# Nanobody design review: a DUF4468 domain-containing protein

The target is a DUF4468 domain-containing protein from the Chryseobacterium group.

Target sequence: MKKLTLLLFIAISSFAFSQGMKIISGNFDFLKDQAEVNTEVKSDHVLFYVENMSEEQYLEKRKKEVLGNPKKTQQDWDKWISEWNNHKENIYAEKVITGFNEKSKKIKLNKGIASKYTLIVDTKWIYPGWHGGMLIQPAKLTTDLKFIETDNPSHVVLHLESSEVQGNGSSAELYMEYGRIAASFKKTGKDLGKKVKEALK

Starting nanobody, numbered sequentially along the chain: QVQLVESGGGLVQAGGSLRLSCGASGTTSGIKIMGWYRQASGKQRELVASITDIGSTNYADSVKGRFTISRDNAKNTVYLQMNSLKPEDTAVYYCKASKPDDGTVYDYWGQGTQVTVSS

Nothing here rests on measurement; every structure and outcome is a computed prediction.

## Step 1: P100W

Binder P100, in CDR3, rests against target loop residue W130. Should the binder carry P100W, its predicted affinity will fall sharply. No reliable binding mode emerges. Tryptophan is much bulkier than proline and frees the backbone, either of which could unsettle CDR3. The starting design remains the baseline.

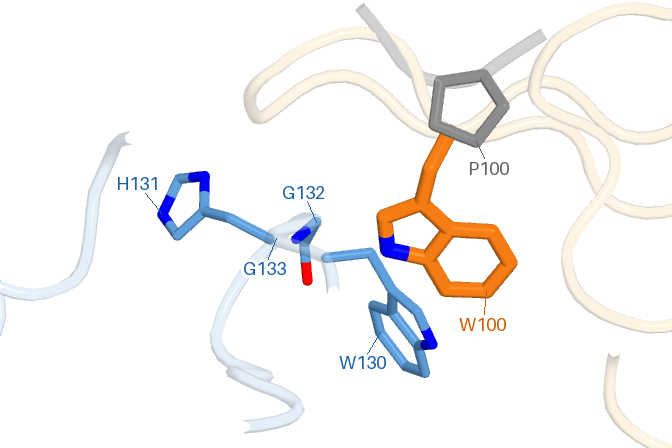
P100W near target W130, H131, G132 and G133, with the old side chain gray, the new one orange and target residues blue. Each close-up shows one of several predicted models, with close polar atoms joined by dashes; some don't hold up in repeat predictions, and the text doesn't count them.

## Step 2: D102I

In CDR3, D102 forms salt bridges with target R62 and K72, hydrogen-bonds through its backbone to Y175 and touches M176, though it lies near the like-charged E177. Computationally, the binder carrying D102I binds unfavorably compared with the baseline. Isoleucine only grazes target R62, V66 and H131, and binder D101 loses its hydrogen bond to target N69. Pairing with the basic residues apparently outweighs any repulsion from E177, and D102 stays.

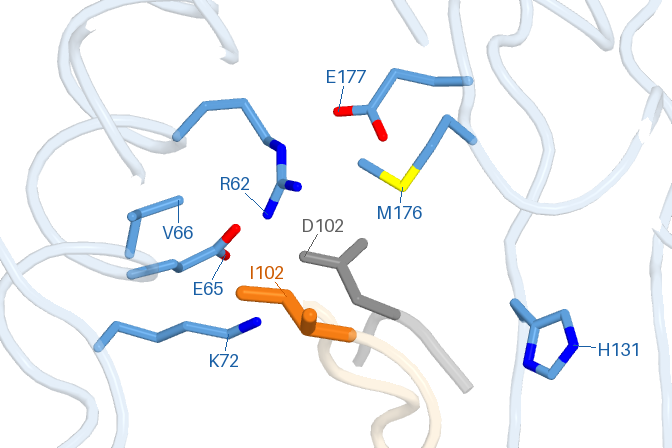
D102I among target R62, V66, K72, H131, M176 and E177.

## Step 3: I54V

I54, in CDR2, lies against Y127 on a target strand. When I54V is introduced, predicted binding weakens, and the change is dropped. Valine still reaches Y127, but being a carbon shorter, it probably buries less of the aromatic ring.

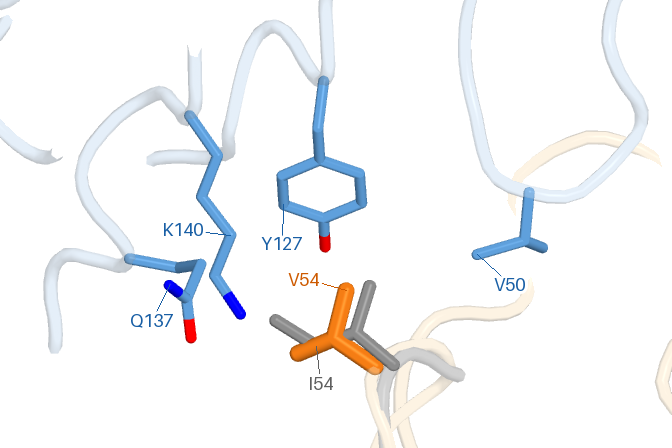
I54V beside target V50, Y127, Q137 and K140.

## Step 4: P100I

This change replaces the CDR3 proline on target W130 with a branched hydrophobic residue. P100I shifts predicted binding unfavorably and is not kept. Isoleucine touches both W130 and G132, but binder D102 loses its backbone bond to target Y175 and its contact with M176. Proline may therefore matter for shaping the loop and positioning its neighbors.

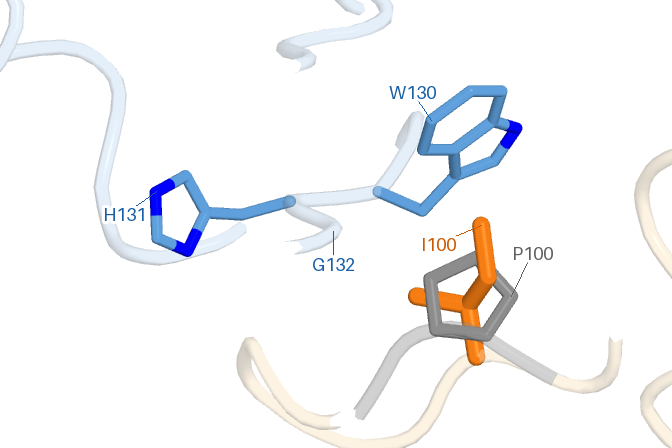
P100I beside target W130, H131 and G132.

## Step 5: I33V

I33, in CDR1, also leans on target W130. With I33V, affinity is expected to hold steady. Valine maintains the contact, suggesting that isoleucine's extra carbon contributes little here. The baseline retains I33.

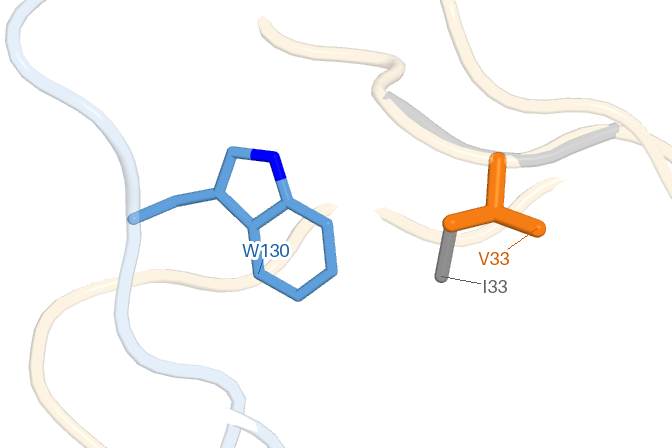
I33V beside target W130, with the old binder laid onto the new pose.

## Step 6: G103P

G103, in CDR3, hydrogen-bonds backbone to backbone with target loop residue H131. The binder carrying G103P is computed to bind far less favorably than the baseline, so glycine stays. The variant finds no convincing placement on the target. Proline lacks an amide hydrogen and restricts backbone angles, both likely obstacles to close pairing between loops.

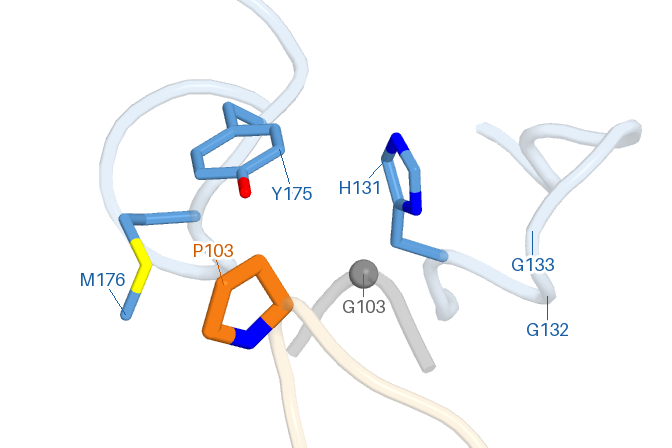
G103P near target H131, G132, G133, Y175 and M176.

## Step 7: Y106E

Y106, in CDR3, only brushes target N69. Introducing Y106E leaves predicted binding essentially unchanged, and it is not adopted. Glutamate finds no lasting partner, while the binder's D101 bond to target N69 and V105 contact with target G132 disappear. Position 106 seems peripheral, though the contacts do not explain why those losses cost so little.

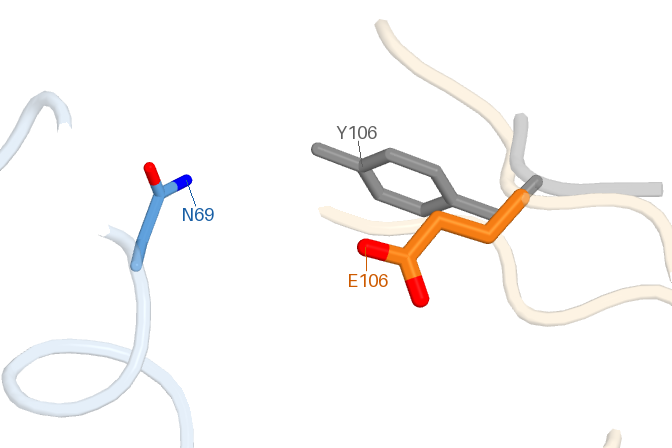
Y106E near target N69.

## Step 8: V105I

V105, in CDR3, sits against target loop residue G132. V105I shifts predicted binding favorably and joins the baseline. Isoleucine keeps the G132 contact, while binder D102 no longer touches target M176. Glycine leaves the target backbone exposed, and a longer hydrophobic side chain may cover it better, although no new partner for I105 confirms this.

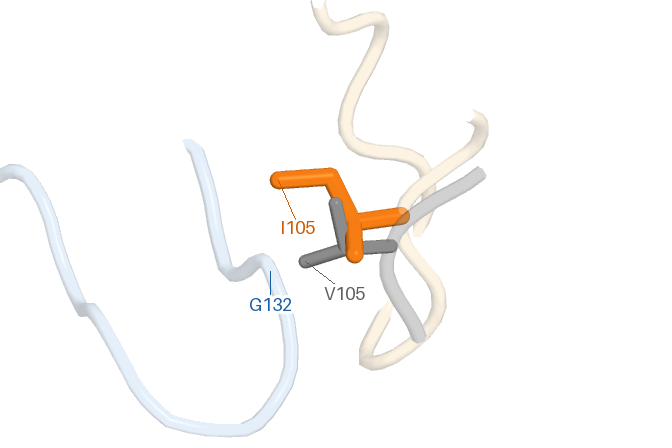
V105I beside target G132.

## Step 9: D53Y

D53, in CDR2, both hydrogen-bonds to target Y127 and lies against it. Should the binder carry D53Y, its modelled affinity will drop steeply. No dependable complex is obtained. Losing the carboxylate probably disrupts a specific polar fit with Y127, and the large ring may add crowding. D53 is retained.

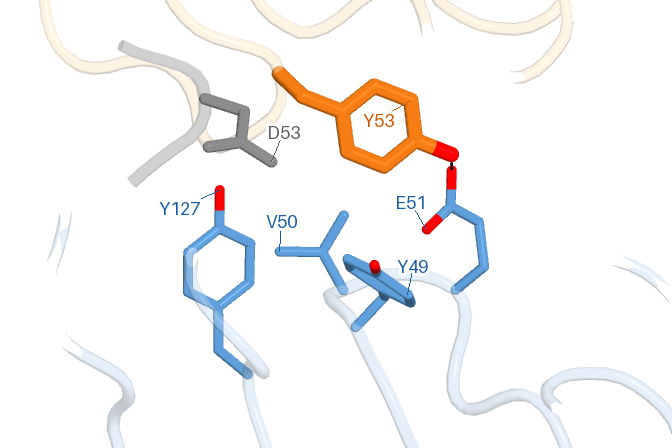
D53Y near target Y49, V50, E51 and Y127.

## Step 10: P100I

The proline on target W130 is again changed to isoleucine, now with I105 present. Computationally, this binder compares very unfavorably with the baseline and is set aside. I100 still touches W130, but the binder shifts on the target and D102 again loses its backbone bond to target Y175. The repeated loss supports a structural role for proline.

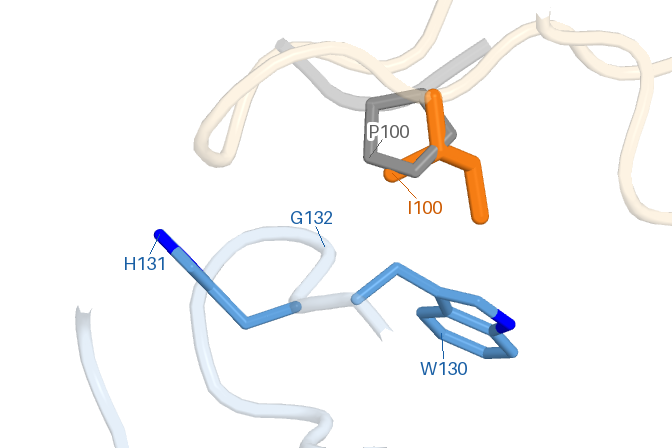
P100I beside target W130, H131 and G132.

## Step 11: D102Y

Binder D102 still pairs with target R62 and K72 and bonds through its backbone to Y175. When D102Y is introduced, modelled binding is weakened. Tyrosine lies against target V66, K72 and M176, but the salt bridges and backbone bond are gone. As with isoleucine, nonpolar contact seems a poor exchange for charge pairing, so aspartate remains.

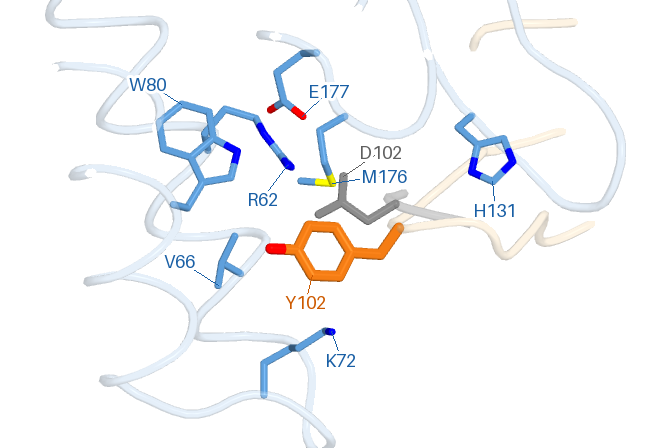
D102Y among target R62, V66, K72, M176 and E177.

## Step 12: D53N

This change gives the CDR2 aspartate bonded to target Y127 a neutral amide of similar size. D53N shifts predicted binding strongly for the worse and is discarded. The binder has no well-defined position, so bulk alone cannot account for this site's sensitivity. The charge or the carboxylate's strength as a hydrogen-bond acceptor probably matters.

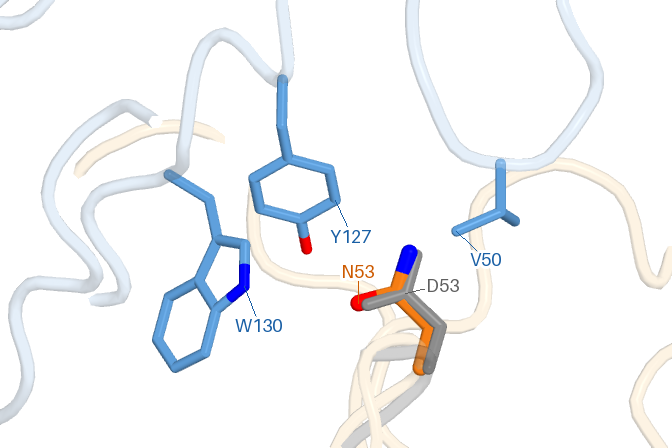
D53N near target V50, Y127 and W130, with the variant laid onto the earlier design's pose.

## Step 13: G103Q

In the current baseline, binder G103 pairs with the backbone of target H131 and G133. With G103Q, affinity is expected to fall, and the change is not kept. Glutamine preserves the G133 bond but loses H131, the binder moves, and its D102 parts from target K72. A side chain here seems to push CDR3 out of alignment.

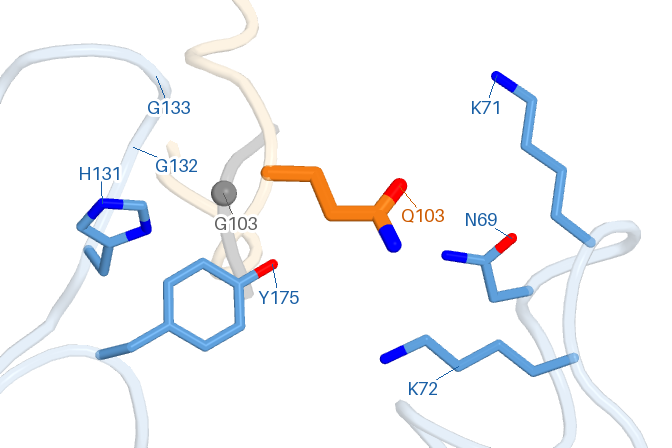
G103Q among target K72, H131, G132, G133 and Y175.

## Step 14: G103Y

An aromatic residue now replaces the same glycine, which bonds to target H131 and G133. The binder carrying G103Y is computed to bind much less favorably than the baseline. Tyrosine meets target helix residue Y175, but the backbone bonds vanish and the binder is displaced. Glycine stays, its small size and flexibility probably being what lets the loops meet.

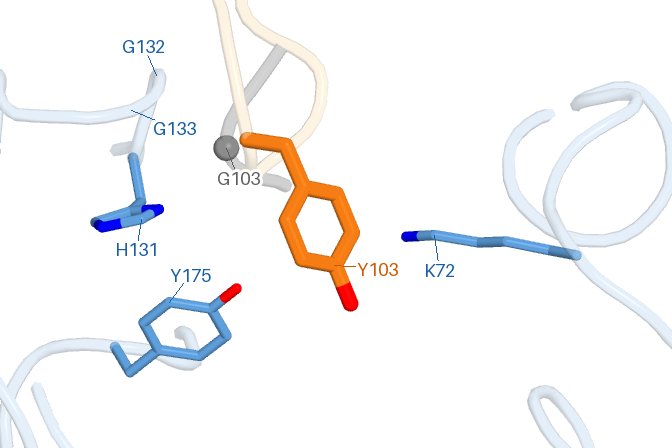
G103Y among target K72, H131, G132, G133 and Y175.

## Step 15: I54F

In this baseline, binder I54 contacts target strand residues Y127 and K140. When I54F is introduced, predicted binding improves, and the change enters the baseline alongside V105I. Phenylalanine keeps those partners and reaches Q137. The binder also repositions: its S29 gains a hydrogen bond to target E65, its framework N73 gains one to E51, and its K32 trades packing on Y49 for a hydrogen bond. A broader hydrophobic surface seems to suit this site, consistent with the valine result, though the new bonds may share the credit.

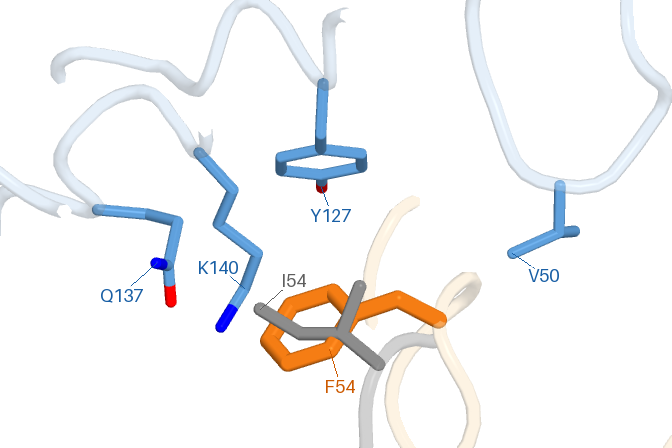
I54F beside target V50, Y127, Q137 and K140.

## Step 16: D53N

The amide is tried again, now next to F54, where binder D53 still bonds to and rests on target Y127. D53N moves predicted binding far in the unfavorable direction and is dropped. Once more no trustworthy arrangement appears, suggesting that the neighboring phenylalanine cannot make up for the missing carboxylate.

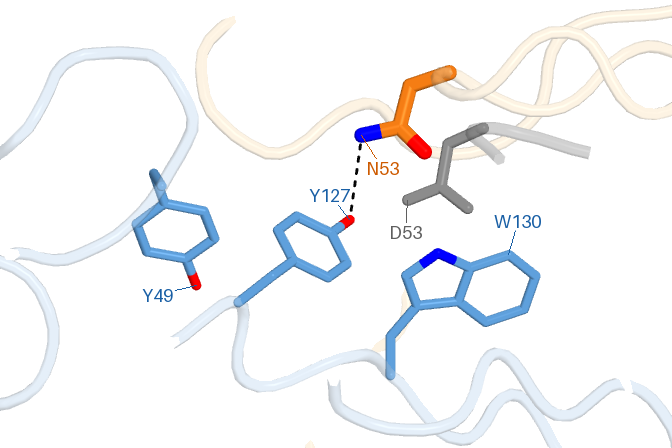
D53N near target Y49, Y127 and W130.

## Step 17: S29G

S29, in CDR1, hydrogen-bonds to target helix residue E65. Should the binder carry S29G, its predicted affinity will stay about level. Glycine makes only faint contact with E65, so the serine bond probably adds little, as is common where water competes for polar groups. The baseline keeps S29.

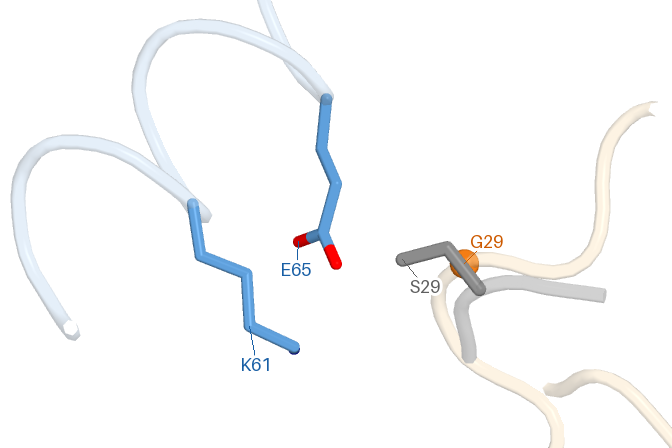
S29G near target K61 and E65.

## Step 18: D53M

Flexible, nonpolar methionine replaces the CDR2 aspartate that bonds to target Y127. Computationally, the binder carrying D53M binds far worse than the baseline, and D53 stays. The model cannot place this variant with any certainty. Aromatic, amide and nonpolar replacements all behave alike, pointing to a need for the short acidic side chain.

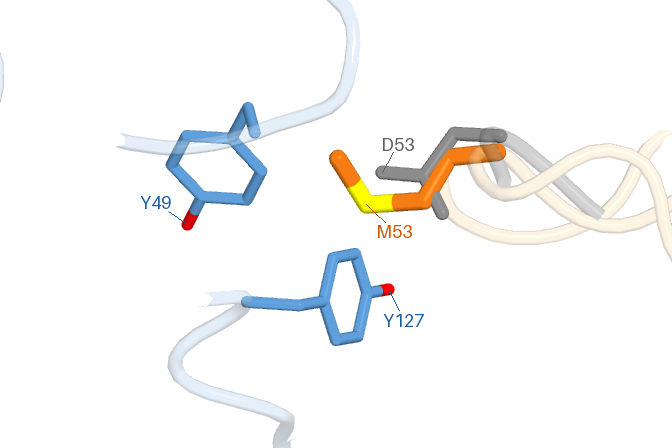
D53M near target Y49 and Y127, with the variant laid onto the earlier design's pose.

## The resulting design

The best design overall carries I54F/V105I. It is predicted to bind better than the starting nanobody, with moderate confidence in the modelled interface.

Final sequence: QVQLVESGGGLVQAGGSLRLSCGASGTTSGIKIMGWYRQASGKQRELVASITDFGSTNYADSVKGRFTISRDNAKNTVYLQMNSLKPEDTAVYYCKASKPDDGTIYDYWGQGTQVTVSS

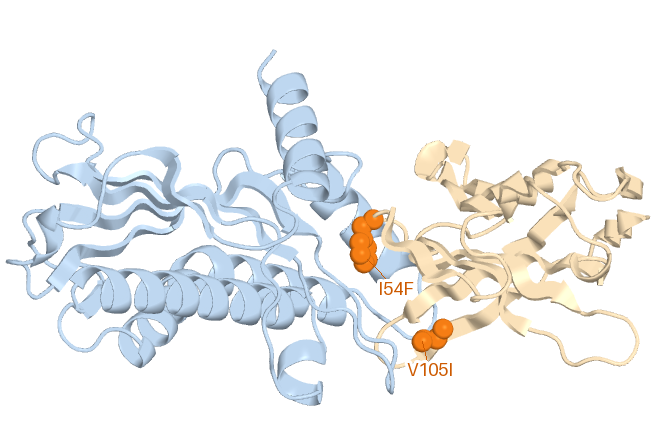
The whole final complex, with the target pale blue, the binder pale orange and the side chains that differ from the start as orange spheres.

## What this target wants from a binder

At the target strands, the predictions favor a short acid beside a large hydrophobic residue: binder D53 bonding to Y127, and F54 covering Y127, Q137 and K140.

Along the target loop from W130 to L135, they favor a closely fitted CDR3. Binder P100 rests on W130, G103 pairs with the H131 backbone, and I105 covers G132 and, in the final model, L135. Position 102 is best left acidic, with aspartate pairing with target K72 and bonding through its backbone to H131 and Y175.

The predictions argue against replacing binder D53, even with asparagine, or P100, even with a residue that preserves the W130 contact. They also disfavor shrinking position 54, adding a side chain at 103, and trading the charge at 102 for packing. There appears to be more freedom at binder positions 29, 33 and 106, where glycine, valine and glutamate respectively leave predicted binding about the same.